Shaping a nanobody against RNA pyrophosphohydrolase

How can a binder cover oily side chains without stranding the polar and charged groups beside them? That is the problem at this site on RNA pyrophosphohydrolase from unclassified Candidatus Pelagibacterales, where helices and strands present both kinds of chemistry to a nanobody. All structures and outcomes here are computed, with a prediction deciding each verdict in place of an experiment.

Target sequence, possibly one domain of the protein: MLKEKYRRGVGMMIINKNQEIFIGQRFEKDKSAWQMPQGGIDKGEKTVDAVKREMHEETGIKKNFEILYETKTWHYYKLPVNLQKKLWGGKFVGQKQKWFLIHFKGKDGEINIKTKKPEFKKWKWTSSKKMMELIVPFKKKLYSDVVSEMAEELNNNN

Starting nanobody: QVQLVESGGGLVQAGGSLRLSCAASGIKDPPFLMAWYRQDPGKQRALVARITIGGSTNYDDSVKGRFTISRDNAKNTVHLQMNSLKPEDTAVYYCNAVVGLFSAAYWGQGTQVTVSS

Computed backbone of the complex, before any changes:
């Protein structure tokens, strides 16, 4: 039997001084396509370098930030079967991701989602509650596990 | 405002079962994380089991297969079903909740579980 393959990636929970979370709305036909920024890890790339690259590519942020935490384990999610066939040449059943907690210390004007290959058509700062209401169903478990690990880290460190 | 109230503790013979419950009041939304800890006399509180808002669970090795954590997000309750109890499970059991990403963790006052041989 063939082993299930997961695409290696990173995700980022970017928070501001008001402890709000960055989410972007993807270009697609479904109006409810909000998510936190994420992207793949290039061959030979360290997770921390991948997350900085993806943050810049998707949000324009390249300075005025501090990485507070990288999740200790990989977080897995499976794609719906129809998406598995369509994405990444059909090679992967889903993704495995390291997630980063990032404090953005800059001003909103430094954020630019109108990049060369934009991922998002809109962005906003939101609460964790509203984020969980807005995301697609198949990412809800992933996000709840990620948010729980981040919340635990924040409470254990004060 | 936020209060966690444990119930279901007591005296039980080894091999028996108990079901602990914890109700959270003073909150609007289900906590992101709920957990049970236990404390032996003279020791620090130790994690027994935890459950995320999405239902993912984690257990201390000493209780795997015997204890089951569950939650009811509509009622803001968490439960610990304790089966095949042993005398070493004797402890005060505490409910713990992390209500939001940036809020403080909350603790109950504890419920005594005593397992007699």
């Amino acid at each position: 039997m063939l082993k299930e393959k997961y695409r290696r990636g990173v995700g980022m929970m970017i928070i501001n001084k008001n402890q709000e979370i960055f989410i972007g709305q993807r270009f697609e036909k479904d109006k409810s396509a909000w998510q936190m920024p994420q992207g793949g890890i290039d061959k030979g790339e360290k997770t921390v370098d991948a997350v900085k690259r993806e943050m810049h590519e998707e949000t324009g942020i390249k300075k005025n930030f501090e990485i507070l935490y990288e999740t200790k384990t990989w977080h897995y999610y499976k794609l719906p079967v129809n998406l598995q066939k369509k994405l990444w040449g059909g090679k992967f059943v889903g993704q495995k991701q390291k997630w980063f907690l990032i404090h953005f210390k800059g001003k909103d004007g430094e954020i630019n989602i109108k990049t060369k290959k934009p991922e998002f058509k809109k962005w906003k700062w939101t609460s964790s509650k509203k984020m969980m209401e807005l995301i697609v169903p198949f990412k809800k478990k992933l996000y709840s596990d990620v948010v729980s690990e981040m919340a635990e880290e924040l409470n254990n460190n004060n | 405002q936020v209060q966690l109230v444990e119930s279901g503790g007591g005296l039980v013979q080894a091999g028996g079962s108990l079901r602990l419950s914890c109700a959270a009041s003073g909150i609007k939304d289900p906590p992101f994380l709920m957990a049970w800890y236990r404390q032996d006399p003279g020791k620090q509180r130790a994690l027994v089991a935890r459950i995320t808002i999405g239902g993912s669970t984690n257990y201390d090795d000493s209780v795997k297969g015997r204890f089951t954590i569950s939650r009811d997000n509509a009622k803001n309750t968490v439960h610990l079903q304790m089966n095949s109890l042993k005398p070493e499970d004797t402890a005060v059991y505490y409910c713990n909740a992390v209500v939001g990403l940036f809020s403080a963790a909350y603790w109950g006052q504890g419920t005594q579980v005593t397992v007699s041989s």

Numbering runs sequentially along each chain, without an antibody scheme. Mutations are always in the nanobody, whose binding loops are CDR1, CDR2 and CDR3. Each variant is built from and compared with the reference, the best design so far.

1. Q: Leu33 in CDR1 packs against the target's Glu152, while Thr52 in CDR2 hydrogen-bonds to the target's Asp145 and rests on its Ser148. What does L33M+T52A do? A: It brings a predicted loss. No reliable binding pose emerges. Alanine lacks the hydroxyl that served Asp145, a plausible cause, though the flexible methionine may contribute.

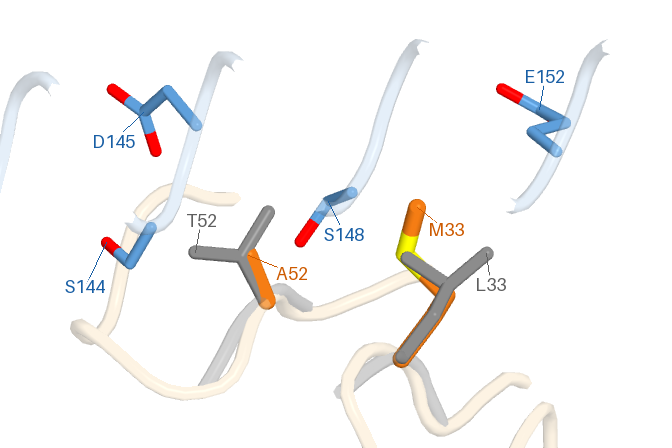
L33M+T52A near the target's Asp145, Ser148 and Glu152, with old side chains gray, new ones orange and target residues blue. Only one of the repeated predictions is pictured each time, with dashes for its possible hydrogen bonds; the text goes by what most predictions agree on, which may be fewer bonds.

2. Q: Phe32 in CDR1 lies against the target's Ser128 and Val147, and Ala104 in CDR3 grazes its Asn155. How does F32V+A104P fare? A: The predicted gain is large, and this becomes the reference. Val32 retains the Val147 contact and a backbone hydrogen bond to the target's Ser148, while the binder's Leu101 now reaches Ser128 and Val147. Binder Arg50 adds packing on the target's Glu152, and Pro104 still only grazes Asn155. Valine may make room and proline may stiffen CDR3, but their effects cannot be separated.

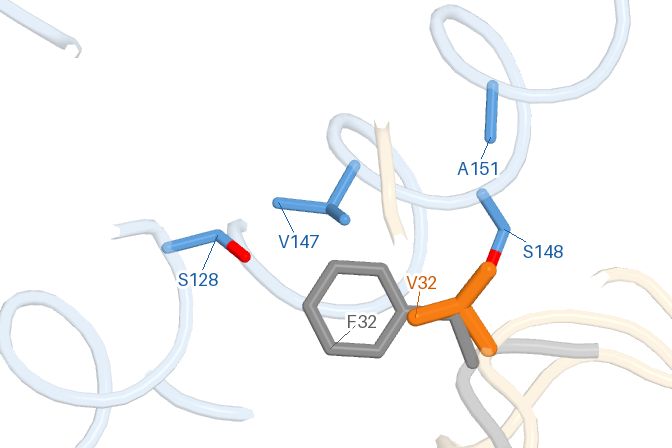
F32V beside the target's Ser128, Val147 and Ser148.

3. Q: Val32 packs on the target's Val147. What happens with V32T, which trades a methyl for a hydroxyl? A: A predicted loss follows. Thr32 adds a second hydrogen bond to the target's Ser148 but stops packing on Val147. Since the shapes are so similar, nonpolar contact appears worth more here than the extra bond.

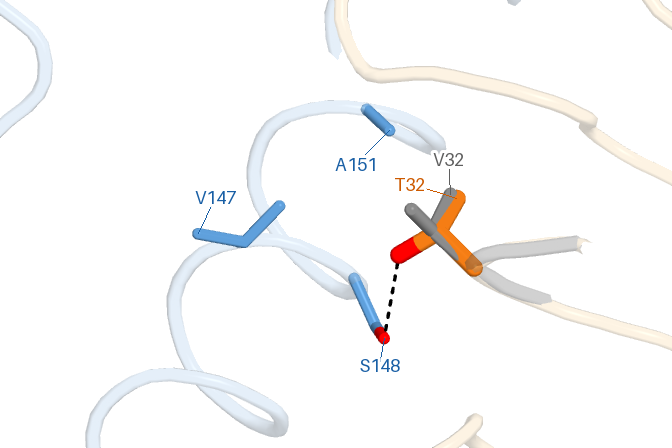
V32T beside the target's Val147 and Ser148.

4. Q: Phe102 in CDR3 covers the target's Ile15, Gln19 and Leu154. What comes of F102T? A: This single mutation causes a large predicted loss. The model cannot place the binder with confidence, probably because a small polar side chain cannot replace a ring spanning strand and helix residues.

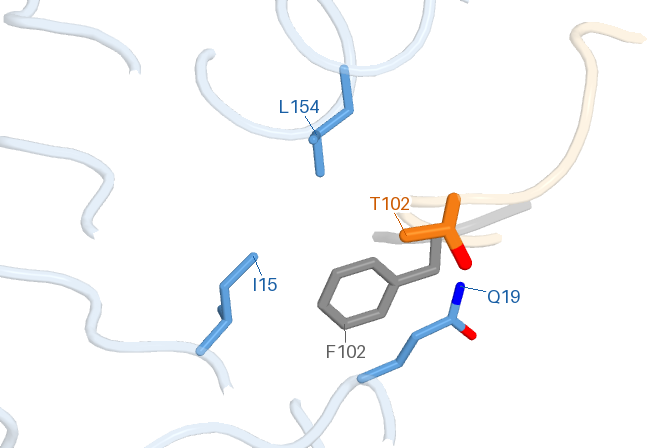
F102T near the target's Ile15, Gln19 and Leu154.

5. Q: In CDR3, Pro104 brushes the target's Asn155, and the backbone of Ala105 hydrogen-bonds to it. How does P104K+A105Y compare? A: It shows a large predicted loss. Lys104 makes only glancing contact, and Tyr105 packs on Asn155 without the backbone bond. Losing that bond or proline's rigidity could matter, but the contacts do not readily explain so large a drop.

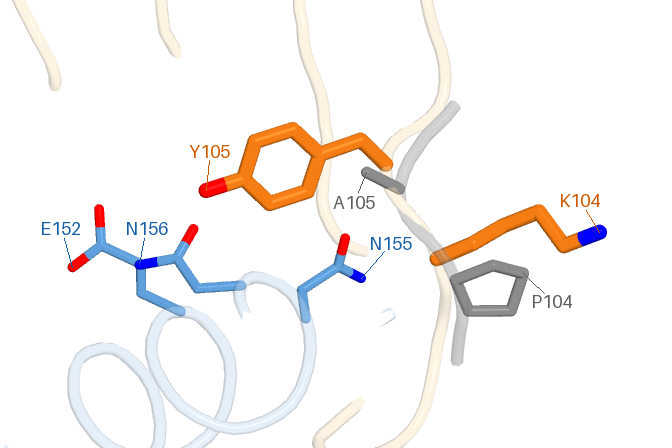
P104K+A105Y around the target's Asn155.

6. Q: Val98 in CDR3 skims the target's Ala151 and Asn155, and Phe102 covers its Ile15, Gln19 and Leu154. What about V98L+F102T? A: The result is a predicted loss, milder than with F102T alone. Thr102 touches Ile15 and hydrogen-bonds to Gln19, while Leu98 still only skims the surface. The pose shifts, giving the binder's Val32 and Leu33 new packing but breaking its Asp29 salt bridge and its Val32 and Thr52 hydrogen bonds. Leucine may permit another, poorer fit.

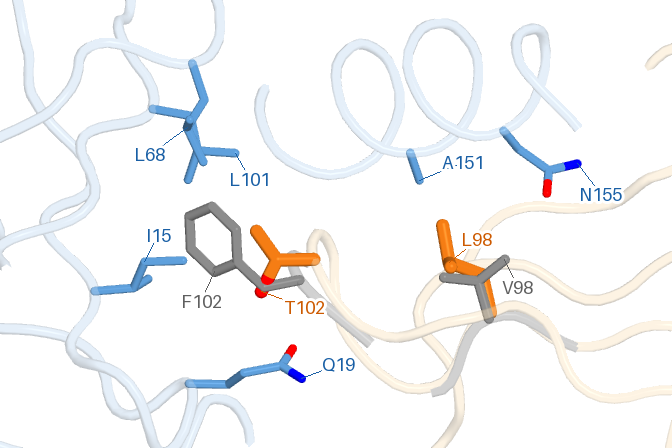
V98L+F102T near the target's Ile15, Gln19, Ala151 and Asn155, with the old binder laid onto the new pose.

7. Q: Leu101 in CDR3 nestles among the target's Met13, Ile21, Ser128, Val147, Met150, Ala151 and Leu154, while Pro104 grazes its Asn155. Where does L101I+P104N lead? A: It leads to a large predicted loss, with no trustworthy pose. Isoleucine branches closer to the backbone than leucine and may fit this pocket poorly, although removing proline could also unsettle the loop.

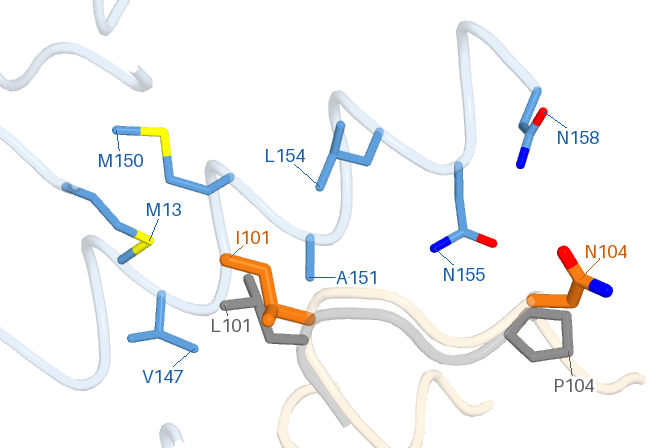
L101I+P104N near the target's Met13, Val147, Met150, Leu154 and Asn155.

8. Q: In CDR2, Arg50 forms a salt bridge with the target's Glu152, and Gly54 lightly touches its Lys141 and Ser144. What is the effect of R50I+G54P? A: The predicted loss is large, and no dependable complex is found. Isoleucine cannot pair with a carboxylate, and proline forbids many backbone angles open to glycine, so either could be responsible.

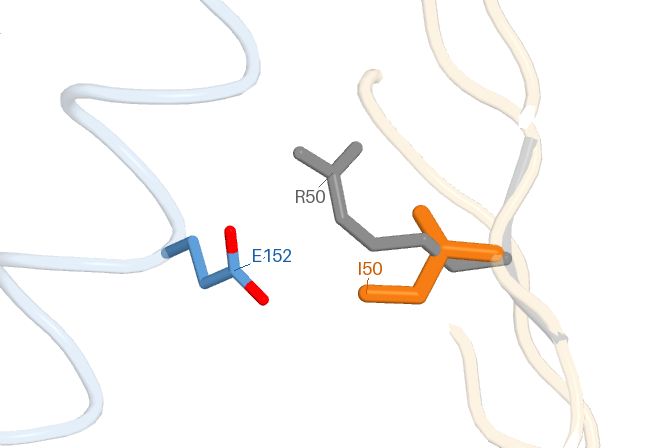
R50I near the target's Glu152.

9. Q: Arg50 pairs with the target's Glu152, and Thr52 bonds to its Asp145. How does R50Y+T52G turn out? A: The model returns a predicted loss. Tyr50 packs on Glu152 without a salt bridge, and Gly52 has no bond to Asp145. The binder's Tyr37 and Asn96 pick up hydrogen bonds, but its Leu101 loses some packing and its Ser103 a backbone bond. The new bonds apparently fail to compensate.

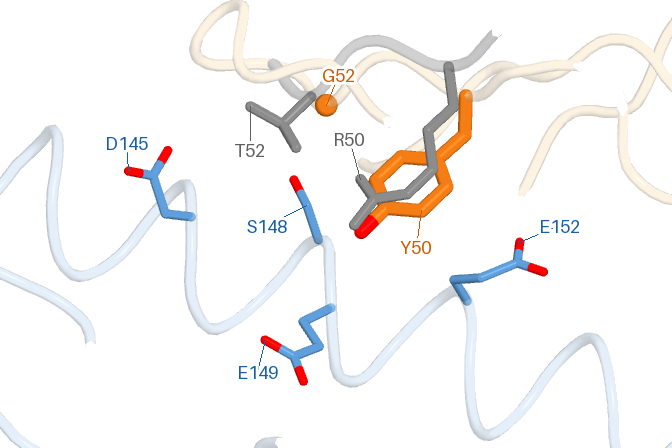
R50Y+T52G beside the target's Asp145, Ser148 and Glu152.

10. Q: Asp29 in CDR1 makes a salt bridge with the target's Lys129, as Arg50 does with its Glu152. What does D29N+R50H bring? A: A large predicted loss results, leaving the pose uncertain. Asparagine is neutral and histidine mostly so, which probably removes both charge pairs at once.

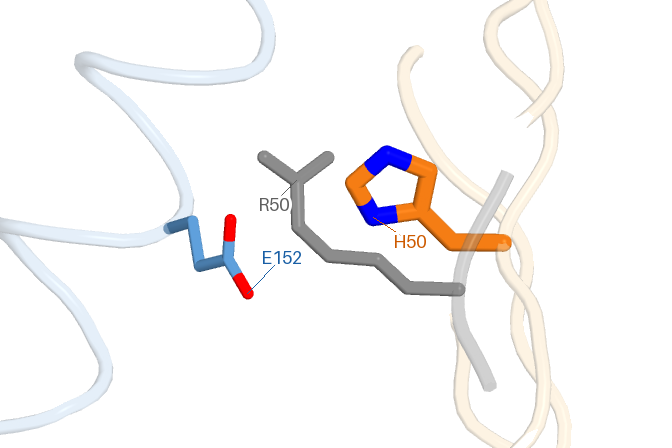
R50H near the target's Glu152.

11. Q: Leu33 rests on the target's Glu152, and Phe102 on its Ile15, Gln19 and Leu154. How does L33W+F102N perform? A: It suffers a large predicted loss and yields no convincing pose. As with threonine, a small polar residue at 102 could be explanation enough, so tryptophan's part is unknown.

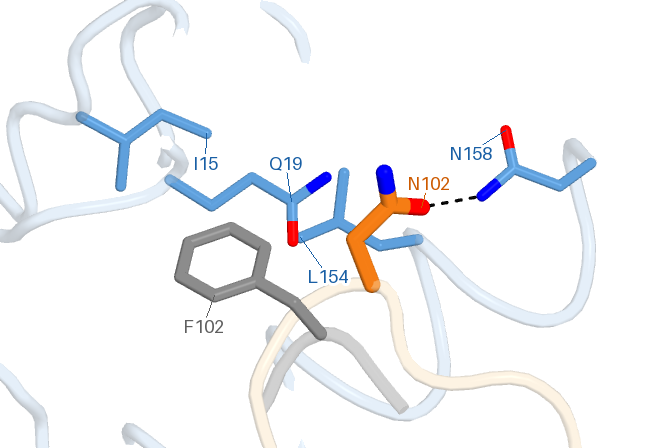
F102N near the target's Ile15, Gln19 and Leu154.

12. Q: Ile53 in CDR2 packs on the target's Ser144, and Ala105 bonds through its backbone to the target's Asn155. What follows from I53L+A105Q? A: A predicted gain makes this the new reference. Leu53 trades the Ser144 packing for a backbone hydrogen bond to the target's Ser148, and Gln105 packs on Asn155. Glutamine's longer polar side chain may suit that neighbor, but neither mutation is tested alone.

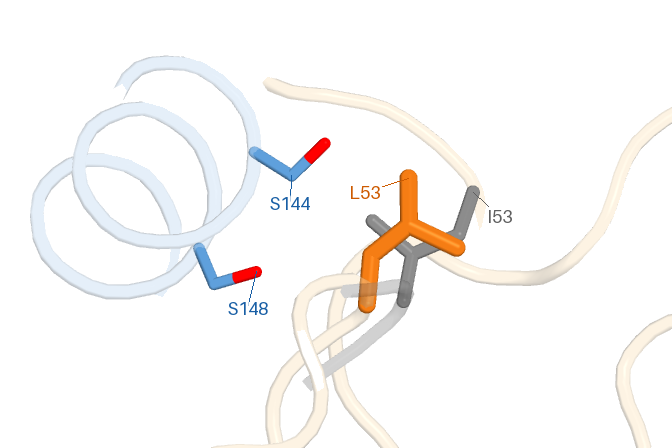
I53L beside the target's Ser144 and Ser148.

13. Q: Leu33 contacts the target's Glu152, and Gly54 sits lightly against its Lys141, Ser144 and Asp145. What does L33F+G54N change? A: The outcome is a large predicted loss. Phe33 still packs on Glu152 and Asn54 hardly engages, but the binder's Val32 and Thr52 lose their hydrogen bonds and its Leu101 leaves the target's Ser128. Added bulk at either position may disturb the seating of the loops.

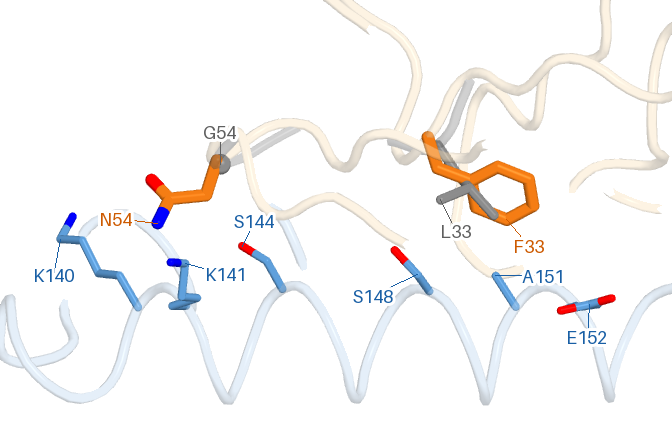
L33F+G54N near the target's Lys141, Ser144 and Glu152, with the old binder laid onto the new pose.

14. Q: Val98 only just reaches the target's Ala151 and Asn155. What does V98I do? A: It delivers a predicted gain and becomes the reference. Ile98 now packs on Ala151. One extra carbon seems to close a gap while preserving valine's branching near the backbone, whereas leucine, in a different background, made only slight contact.

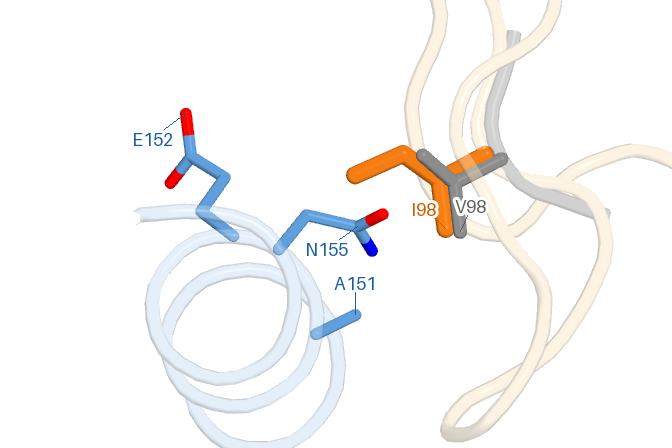
V98I beside the target's Ala151 and Asn155.

15. Q: Asp29 pairs with the target's Lys129, and Leu101 fills the pocket around its Met13, Ile21 and Met150. How does D29E+L101V fare? A: It registers a predicted loss. Glu29 touches Lys129 but forms no salt bridge, and Val101 retains only the target's Ser128 and Val147. Glutamate may be too long and valine too short, though their shares are unresolved.

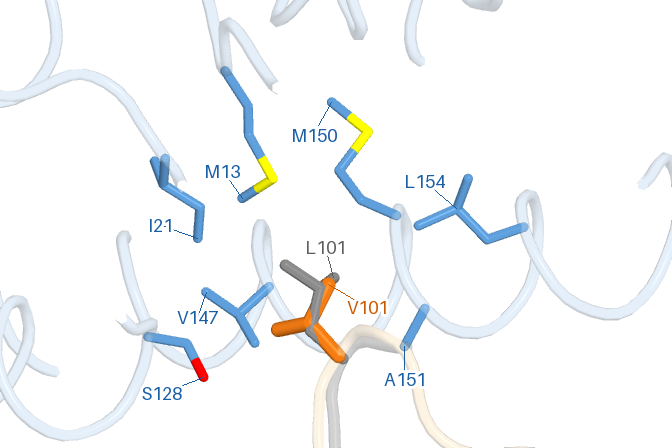
L101V among the target's Met13, Ile21, Val147, Met150 and Leu154.

The best design is variant 14, which carries F32V+I53L+V98I+A104P+A105Q. It shows a large predicted gain over the start, and its modelled interface is confident.

Final nanobody: QVQLVESGGGLVQAGGSLRLSCAASGIKDPPVLMAWYRQDPGKQRALVARITLGGSTNYDDSVKGRFTISRDNAKNTVHLQMNSLKPEDTAVYYCNAIVGLFSPQYWGQGTQVTVSS

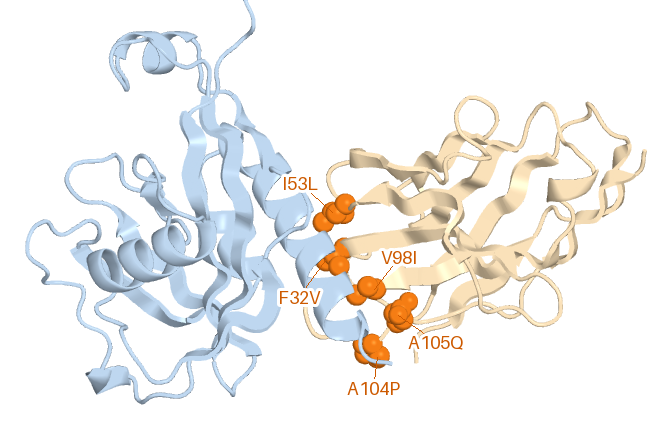
The final complex, with the target pale blue, the binder pale orange and side chains that differ from the start as orange spheres.

What does this target want? The predictions favor a nonpolar core on the binder: leucine at 101 in the pocket between strands and helices, phenylalanine at 102 over the target's Ile15 and Leu154, isoleucine at 98 against its Ala151, and valine at 32 against its Val147.

Around that core, they favor keeping the binder's Asp29 and Arg50 paired with the target's Lys129 and Glu152. The binder's Thr52 and Ser56 supply hydrogen bonds to the target's Asp145, with Ser56 also reaching its Lys141. In the final model, the backbones of binder Ser103 and Gln105 both bond to the target's Asn155. Binder Leu53, Pro104 and Gln105 are worth retaining, though each arrived with another mutation.

The clearest things to avoid are threonine at 32 and small polar residues at 102. With less certainty, because the mutations came in pairs, the predictions also disfavor isoleucine or valine at 101, aromatic rings at 33, replacing Gly54, removing the hydroxyl at 52 and disturbing either salt bridge.